# Nanobody substitutions against a Rhodoferax HAD domain-containing protein

A phenylalanine on a loop marked the binding site on this HAD domain-containing protein from Rhodoferax sp. No binding was measured, and every structure and outcome here is a prediction.

Target sequence: MSPKTLIIFLDFDGVMHPHPCFDANMFTQLPLIEEVLREFPSAEIVISSSWRLDSSFQELKRLLSTDIGQRVIGTTPFYHDPKLDHLQNRPTGYVRQWEIERWMSENSSIEAQWVAVDDYPEWFEPNCPNLLVTSAATGFVENDKQTLRDLIMARLS

Starting nanobody: QVQLQESGGGLVQAGGSLRLSCAASGSISNIIAMGWYRQAPGKEREFVATIGKYGLRYYADSVKGRFTISRDNAKNTVYLQMNSLKPEDTAVYYCAVLQRLDGDPPSFTQYWGQGTQVTVSS

Co-folded model of the target and the binder:
Amino acid sequence: MSPKTLIIFLDFDGVMHPHPCFDANMFTQLPLIEEVLREFPSAEIVISSSWRLDSSFQELKRLLSTDIGQRVIGTTPFYHDPKLDHLQNRPTGYVRQWEIERWMSENSSIEAQWVAVDDYPEWFEPNCPNLLVTSAATGFVENDKQTLRDLIMARLS
Amino acid sequence: QVQLQESGGGLVQAGGSLRLSCAASGSISNIIAMGWYRQAPGKEREFVATIGKYGLRYYADSVKGRFTISRDNAKNTVYLQMNSLKPEDTAVYYCAVLQRLDGDPPSFTQYWGQGTQVTVSS
Repeated sequence: MSPKTLIIFLDFDGVMHPHPCFDANMFTQLPLIEEVLREFPSAEIVISSSWRLDSSFQELKRLLSTDIGQRVIGTTPFYHDPKLDHLQNRPTGYVRQWEIERWMSENSSIEAQWVAVDDYPEWFEPNCPNLLVTSAATGFVENDKQTLRDLIMARLS
Repeated sequence: QVQLQESGGGLVQAGGSLRLSCAASGSISNIIAMGWYRQAPGKEREFVATIGKYGLRYYADSVKGRFTISRDNAKNTVYLQMNSLKPEDTAVYYCAVLQRLDGDPPSFTQYWGQGTQVTVSS
């Protein structure tokens, strides 16, 4: 049985740090996430954060530890990009999930799996099984590690 | 080190406008965000607005729609346009910059201006 490809979609605000956070505490929760990501080196990373609209791809990679940044293979499309206005089936309401699923359809095999880490569940279908919801007030915390491991393992098995 | 020079504070009637400026100098490489905080007498310092290197803006709910942050990267200067001012906007306004430091993973440090007084009379 072939190993499954897994893509992990990472938001930044409300995940890597509390939101809003515009001080020296920025990315303070990153080491907790990277601990888990290092346990699953075959999983590739795609950035889903609004930061992708304000930073170059190389700048985004440099916000992570070098070994994790090297696993970043892309950024999601932007739902409101005028170049995408020709797409007739863009659903209203689940914006982040649409961006993720669009990236998957364009860039990965049909067998690929995904997990997302995000603090804004309203932009995903209710009870989305691929989503780890963080608290925006804290970002990713110690207790989220096992939830993330469980989501990843369910999709690699 | 980063030095911050604020200007533009003062006294204004309710409903009026002010524009604050803050110029950054010194070791200014890797400034990823510039912004404004404020502190009213007897209260904790609170976030007002920030702008990223390429223009992504965030605002506190209390000022959204009334305040506009902007940035001139060539001058390393951030501006805060404050419209429809209210007496509760009275505070010392502090410029802040967020600098990314080299490292693996990178870390961040923050620099503060000395503050400029904004007073909104009723």

Numbering is sequential along each chain and follows no antibody scheme. That target residue, Phe22, lay against the binder's Phe47, Thr50 and Tyr58. CDR2 also reached target Asp54 and Glu59, while CDR3 ran across target Asp23 to Phe27 and Leu63 to Thr66. Each mutant was made from, and compared with, the best design up to that point, called the working design.

Mutant 1. With Leu98 to Phe in CDR3, predicted binding was weaker, and the leucine stayed. It had rested against target Asp23 and Met26. The mutant could not be docked reliably, so the cause is uncertain, but a rigid ring may have been too bulky there.

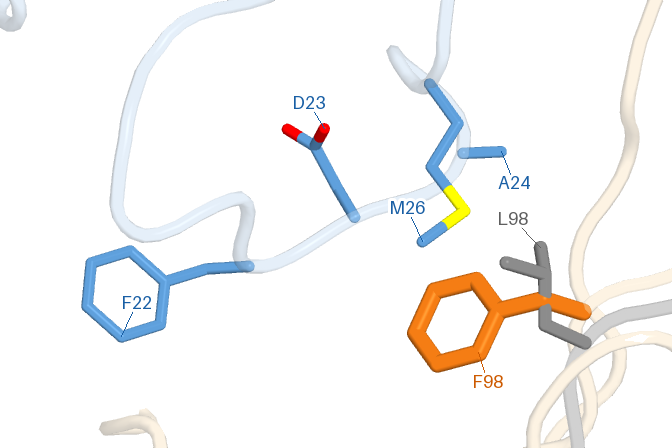
Leu98 to Phe near target Phe22, Asp23, Ala24 and Met26, with the old side chain gray, the new one orange and target residues blue. In every panel, a dashed line is a polar contact in that particular model; the discussion ignores those that don't recur across predictions.

Mutant 2. Leu56 to Pro in CDR2 was predicted to be harmful and was dropped. The leucine had only grazed target Ser50 and Asp54, and no dependable complex emerged with proline. Proline restricts the backbone and lacks an amide hydrogen, so it may have distorted the loop.

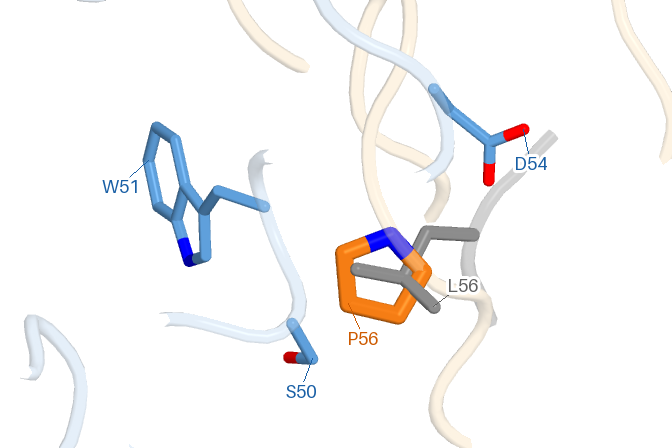
Leu56 to Pro near target Ser50, Trp51 and Asp54.

Mutant 3. Asp104 to Asn in CDR3 left computed binding about level, so the aspartate remained. Both residues lay against target Ser65 and hydrogen-bonded to the Thr66 backbone. Asparagine traded the bond to the Thr66 side chain for one to Ser65, suggesting that the position did not need a charge.

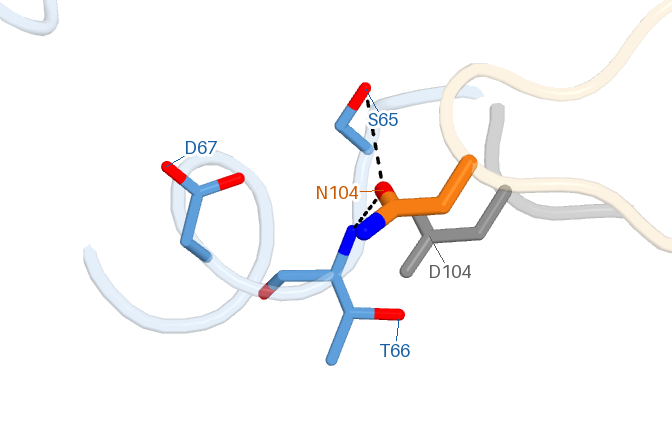
Asp104 to Asn near target Ser65, Thr66 and Asp67.

Mutant 4. Arg100 to Leu in CDR3 made computed binding go up, and this became the working design. Arginine had just brushed target Leu63, whereas leucine settled against it, plausibly a better match for a nonpolar surface. The gain came even though binder Tyr54 lost contact with target Glu59 and binder Tyr58 lost its hydrogen bond to target Asp13.

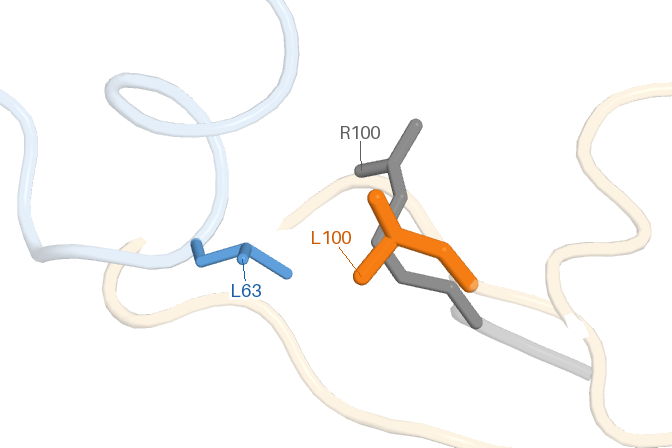
Arg100 to Leu beside target Leu63.

Mutant 5. Gln110 to Arg in CDR3 was expected to reduce affinity greatly and was discarded. Glutamine had hydrogen-bonded to the backbone of target Phe22 and leaned on Asp23. Although that acid might seem to invite arginine, the mutant had no trustworthy placement. The longer side chain may not have fitted so near the target backbone.

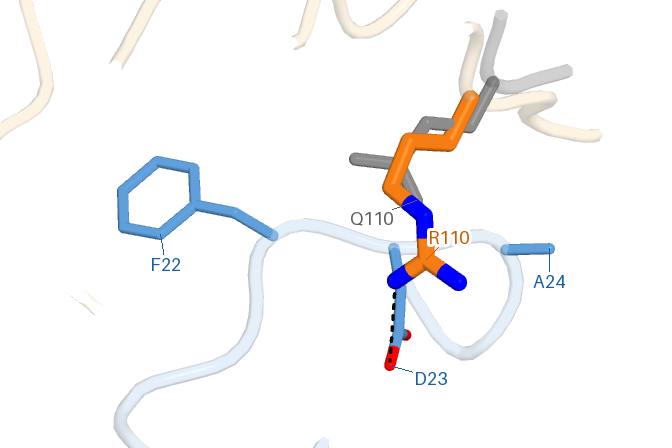
Gln110 to Arg near target Phe22, Asp23 and Ala24.

Mutant 6. Tyr54 to Asn in CDR2 and Phe108 to Tyr in CDR3 together sent computed binding sharply down, and neither was kept. Binder Tyr54 had covered target Asp54 and Ser55, while Phe108 had nestled among target Ala24, Met26, Phe27 and Leu63. The mutant's binding mode was unresolved. Either shrinking the first residue or bringing a hydroxyl into that nonpolar patch could have been responsible.

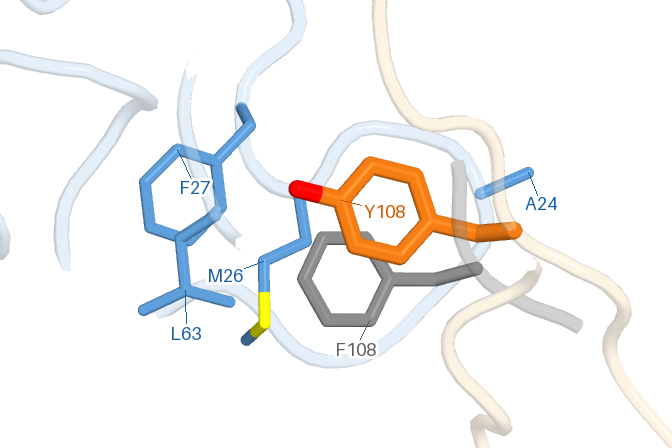
Phe108 to Tyr among target Ala24, Met26, Phe27 and Leu63.

Mutant 7. For Leu98 to Lys with Phe108 to Tyr, both in CDR3, predicted binding was far weaker, and the pair was rejected. No reliable complex was obtained. Both original residues had touched target Met26, and the substitutions probably made this hydrophobic contact too polar. Tyr108 was never tested alone, so its share of the loss remained unknown.

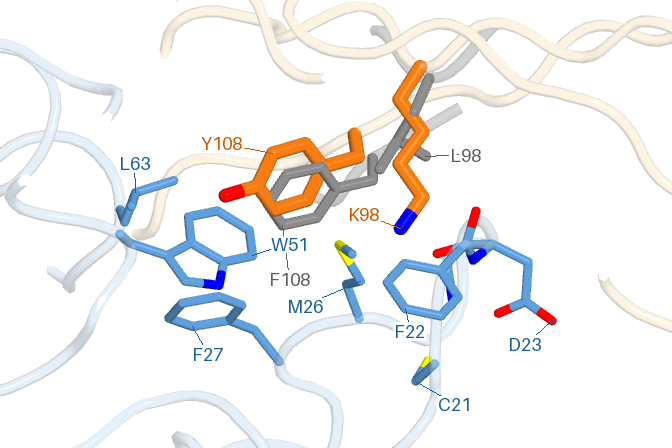
Phe108 to Tyr and Leu98 to Lys, laid onto the earlier design's pose, near target Phe22, Asp23, Met26, Phe27 and Leu63.

Mutant 8. Tyr54 to Arg in CDR2 was predicted to be helpful and entered the working design. Arginine preserved tyrosine's packing and backbone hydrogen bond with target Asp54 but gave up Ser55. It added a hydrogen bond to the backbone of that aspartate and a salt bridge with target Glu59, so a long cation appeared to suit this acidic patch. Binder Tyr58 also regained its bond to target Asp13.

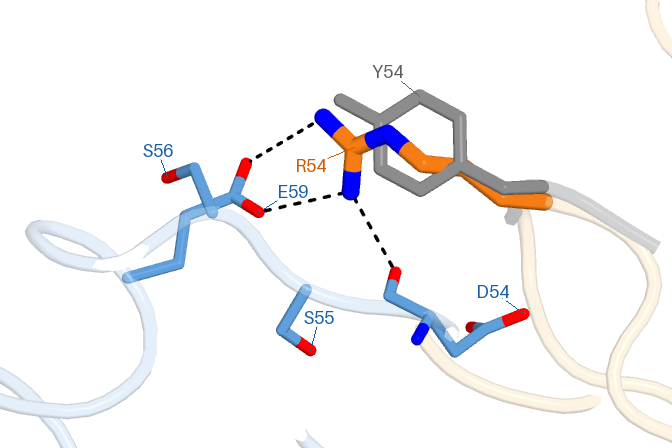
Tyr54 to Arg near target Asp54, Ser55, Ser56 and Glu59.

Mutant 9. Ala33 to Thr in CDR1 and Gly52 to Leu in CDR2 gave stronger predicted binding, and both were carried forward. Alanine had made no lasting contact, and threonine only skimmed target Phe22 and Met26. Where glycine had scarcely reached target Asp54, leucine pressed against both it and Trp51. Filling that space was the likelier source of the gain, although the substitutions were not separated.

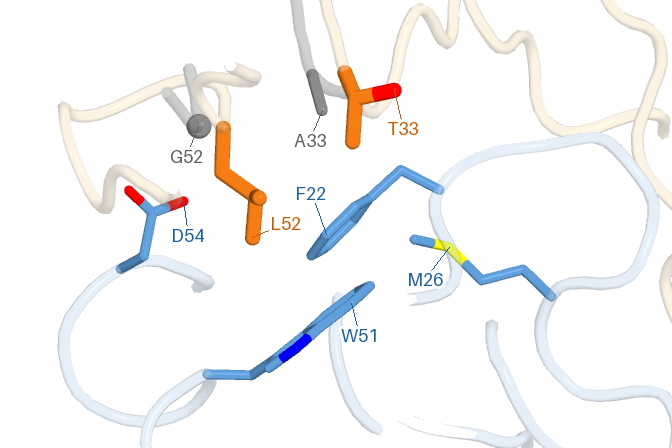
Gly52 to Leu and Ala33 to Thr near target Phe22, Met26, Trp51 and Asp54.

Mutant 10. Leu56 to Ser in CDR2 with Pro105 to Trp in CDR3 was predicted to be very harmful, and the working design stood. Leu56 by now lay against target Ser50, Trp51 and Asp54, whereas serine offered only a hydrogen bond to that aspartate. The binder's Arg54 and Gly55 also lost their backbone bonds to it. Tryptophan made fuller contact with target Ser65 than proline had. A loosened CDR2 would explain the loss, though the tryptophan may have contributed.

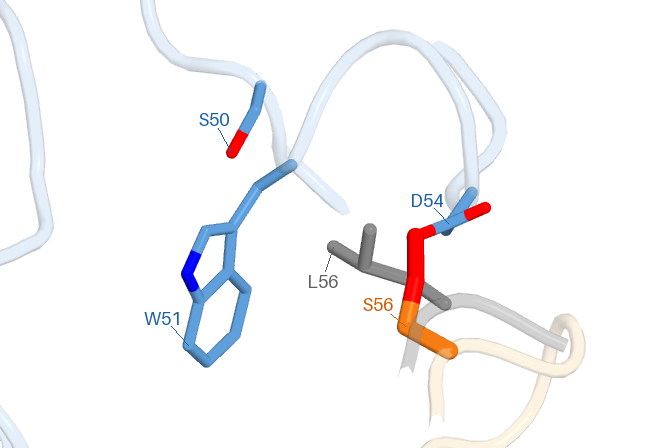
Leu56 to Ser near target Ser50, Trp51 and Asp54.

Mutant 11. Computed binding went up with Gly55 to Arg and Arg57 to Ala in CDR2, and both joined the working design. Position 55 kept the same backbone hydrogen bond to target Asp54, and position 57 made no persistent contact before or after. Binder Lys53 gained packing against target Glu59, but otherwise the contacts did little to explain the improvement.

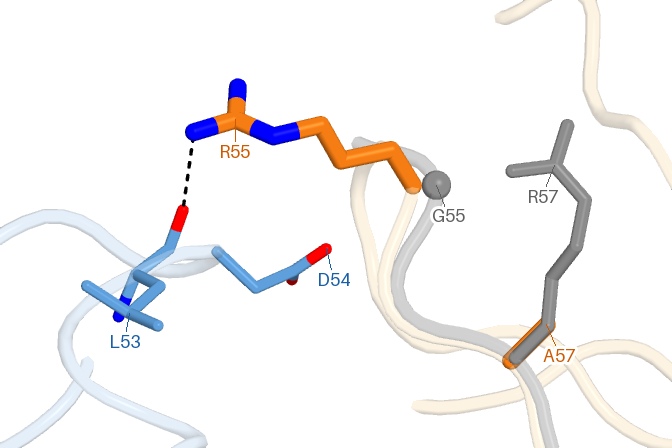
Gly55 to Arg and Arg57 to Ala near target Leu53 and Asp54.

Mutant 12. Ile32 to Val in CDR1 with Pro105 to Val in CDR3 was predicted to be harmless but brought no gain, and was not adopted. Val32 touched target Trp51 as isoleucine had, and Val105, like proline, hardly met target Ser65. Such modest nonpolar swaps seemed to leave the fit largely intact.

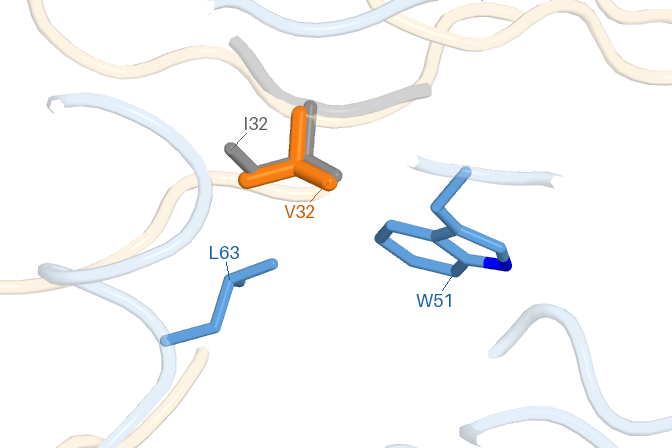
Ile32 to Val near target Trp51 and Leu63.

Mutant 13. Arg54 to Lys in CDR2 with Pro105 to Ile in CDR3 was expected to reduce affinity and was set aside. Lysine still lay against target Asp54, but lost arginine's bond to that residue's backbone and the salt bridge with Glu59. Ile105 remained as marginal to target Ser65 as proline. Since Val105 had been tolerated, lysine was the likelier cause, suggesting that arginine's reach and hydrogen bonding mattered beyond its charge.

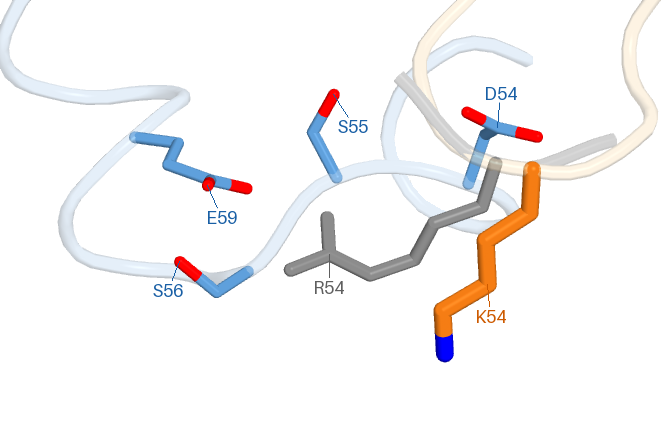
Arg54 to Lys near target Asp54, Ser55, Ser56 and Glu59.

Mutant 14. Thr50 to Met and Arg55 to Thr, both in CDR2, made little difference to predicted binding and were not retained. Methionine kept threonine's contact with target Phe22 and extended to Met26, while binder Phe108 lost touch with target Leu63. Thr55 preserved the backbone bond to target Asp54. Unless opposing effects cancelled, arginine was not essential at position 55.

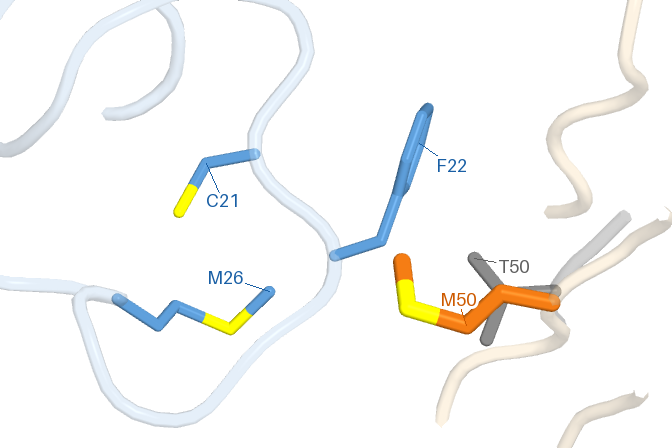
Thr50 to Met near target Cys21, Phe22 and Met26.

Mutant 15. Lys53 to Gly with Tyr58 to Thr, both in CDR2, made predicted binding much weaker, and neither was kept. Glycine gave up lysine's salt bridge with target Glu59 and its backbone bond to target Asp54. Threonine still touched target Phe22 but lost tyrosine's contact with His19 and hydrogen bond to Asp13. Neighboring CDR2 packing loosened too, and either truncation could have driven the loss.

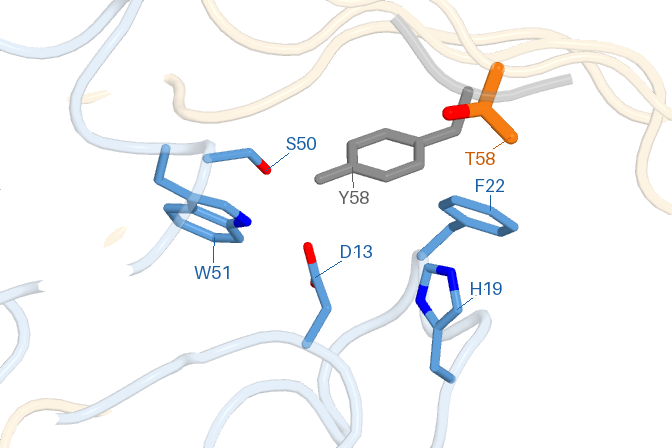
Tyr58 to Thr near target Asp13, His19, Phe22, Ser50 and Trp51.

The best design overall was mutant 11, whose predicted binding was far stronger than that of the starting nanobody, with a confidently modelled interface. It carried Ala33 to Thr, Gly52 to Leu, Tyr54 to Arg, Gly55 to Arg, Arg57 to Ala and Arg100 to Leu.

Final nanobody: QVQLQESGGGLVQAGGSLRLSCAASGSISNIITMGWYRQAPGKEREFVATILKRRLAYYADSVKGRFTISRDNAKNTVYLQMNSLKPEDTAVYYCAVLQLLDGDPPSFTQYWGQGTQVTVSS

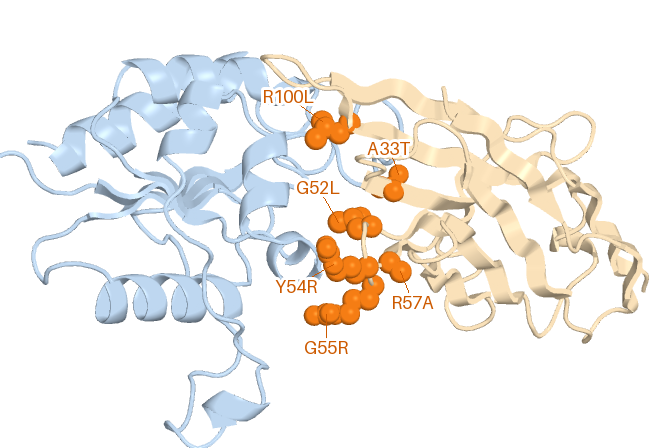
The final complex, with the target pale blue, the binder pale orange and side chains that differ from the start as orange spheres.

In CDR2, the predictions favored long cations, the binder's Lys53 and Arg54, toward target Glu59, together with backbone hydrogen bonds to target Asp54. They also favored the binder's Leu52 and Leu56 against target Trp51, and its aromatic Tyr58 spanning target Asp13, His19 and Phe22. In CDR3, they favored the hydrophobic Leu98, Leu100 and Phe108 over target Met26, Phe27 and Leu63, with the neutral, polar Gln110 beside target Asp23. Binder positions 32, 50, 55, 104 and 105 appeared to allow some variation.

The predictions argued against Phe at binder position 98, Pro at 56 and Arg at 110. On the less direct evidence of paired substitutions, they also disfavored shortening the side chains at 53, 54, 56 or 58 and adding polarity at 98 or 108.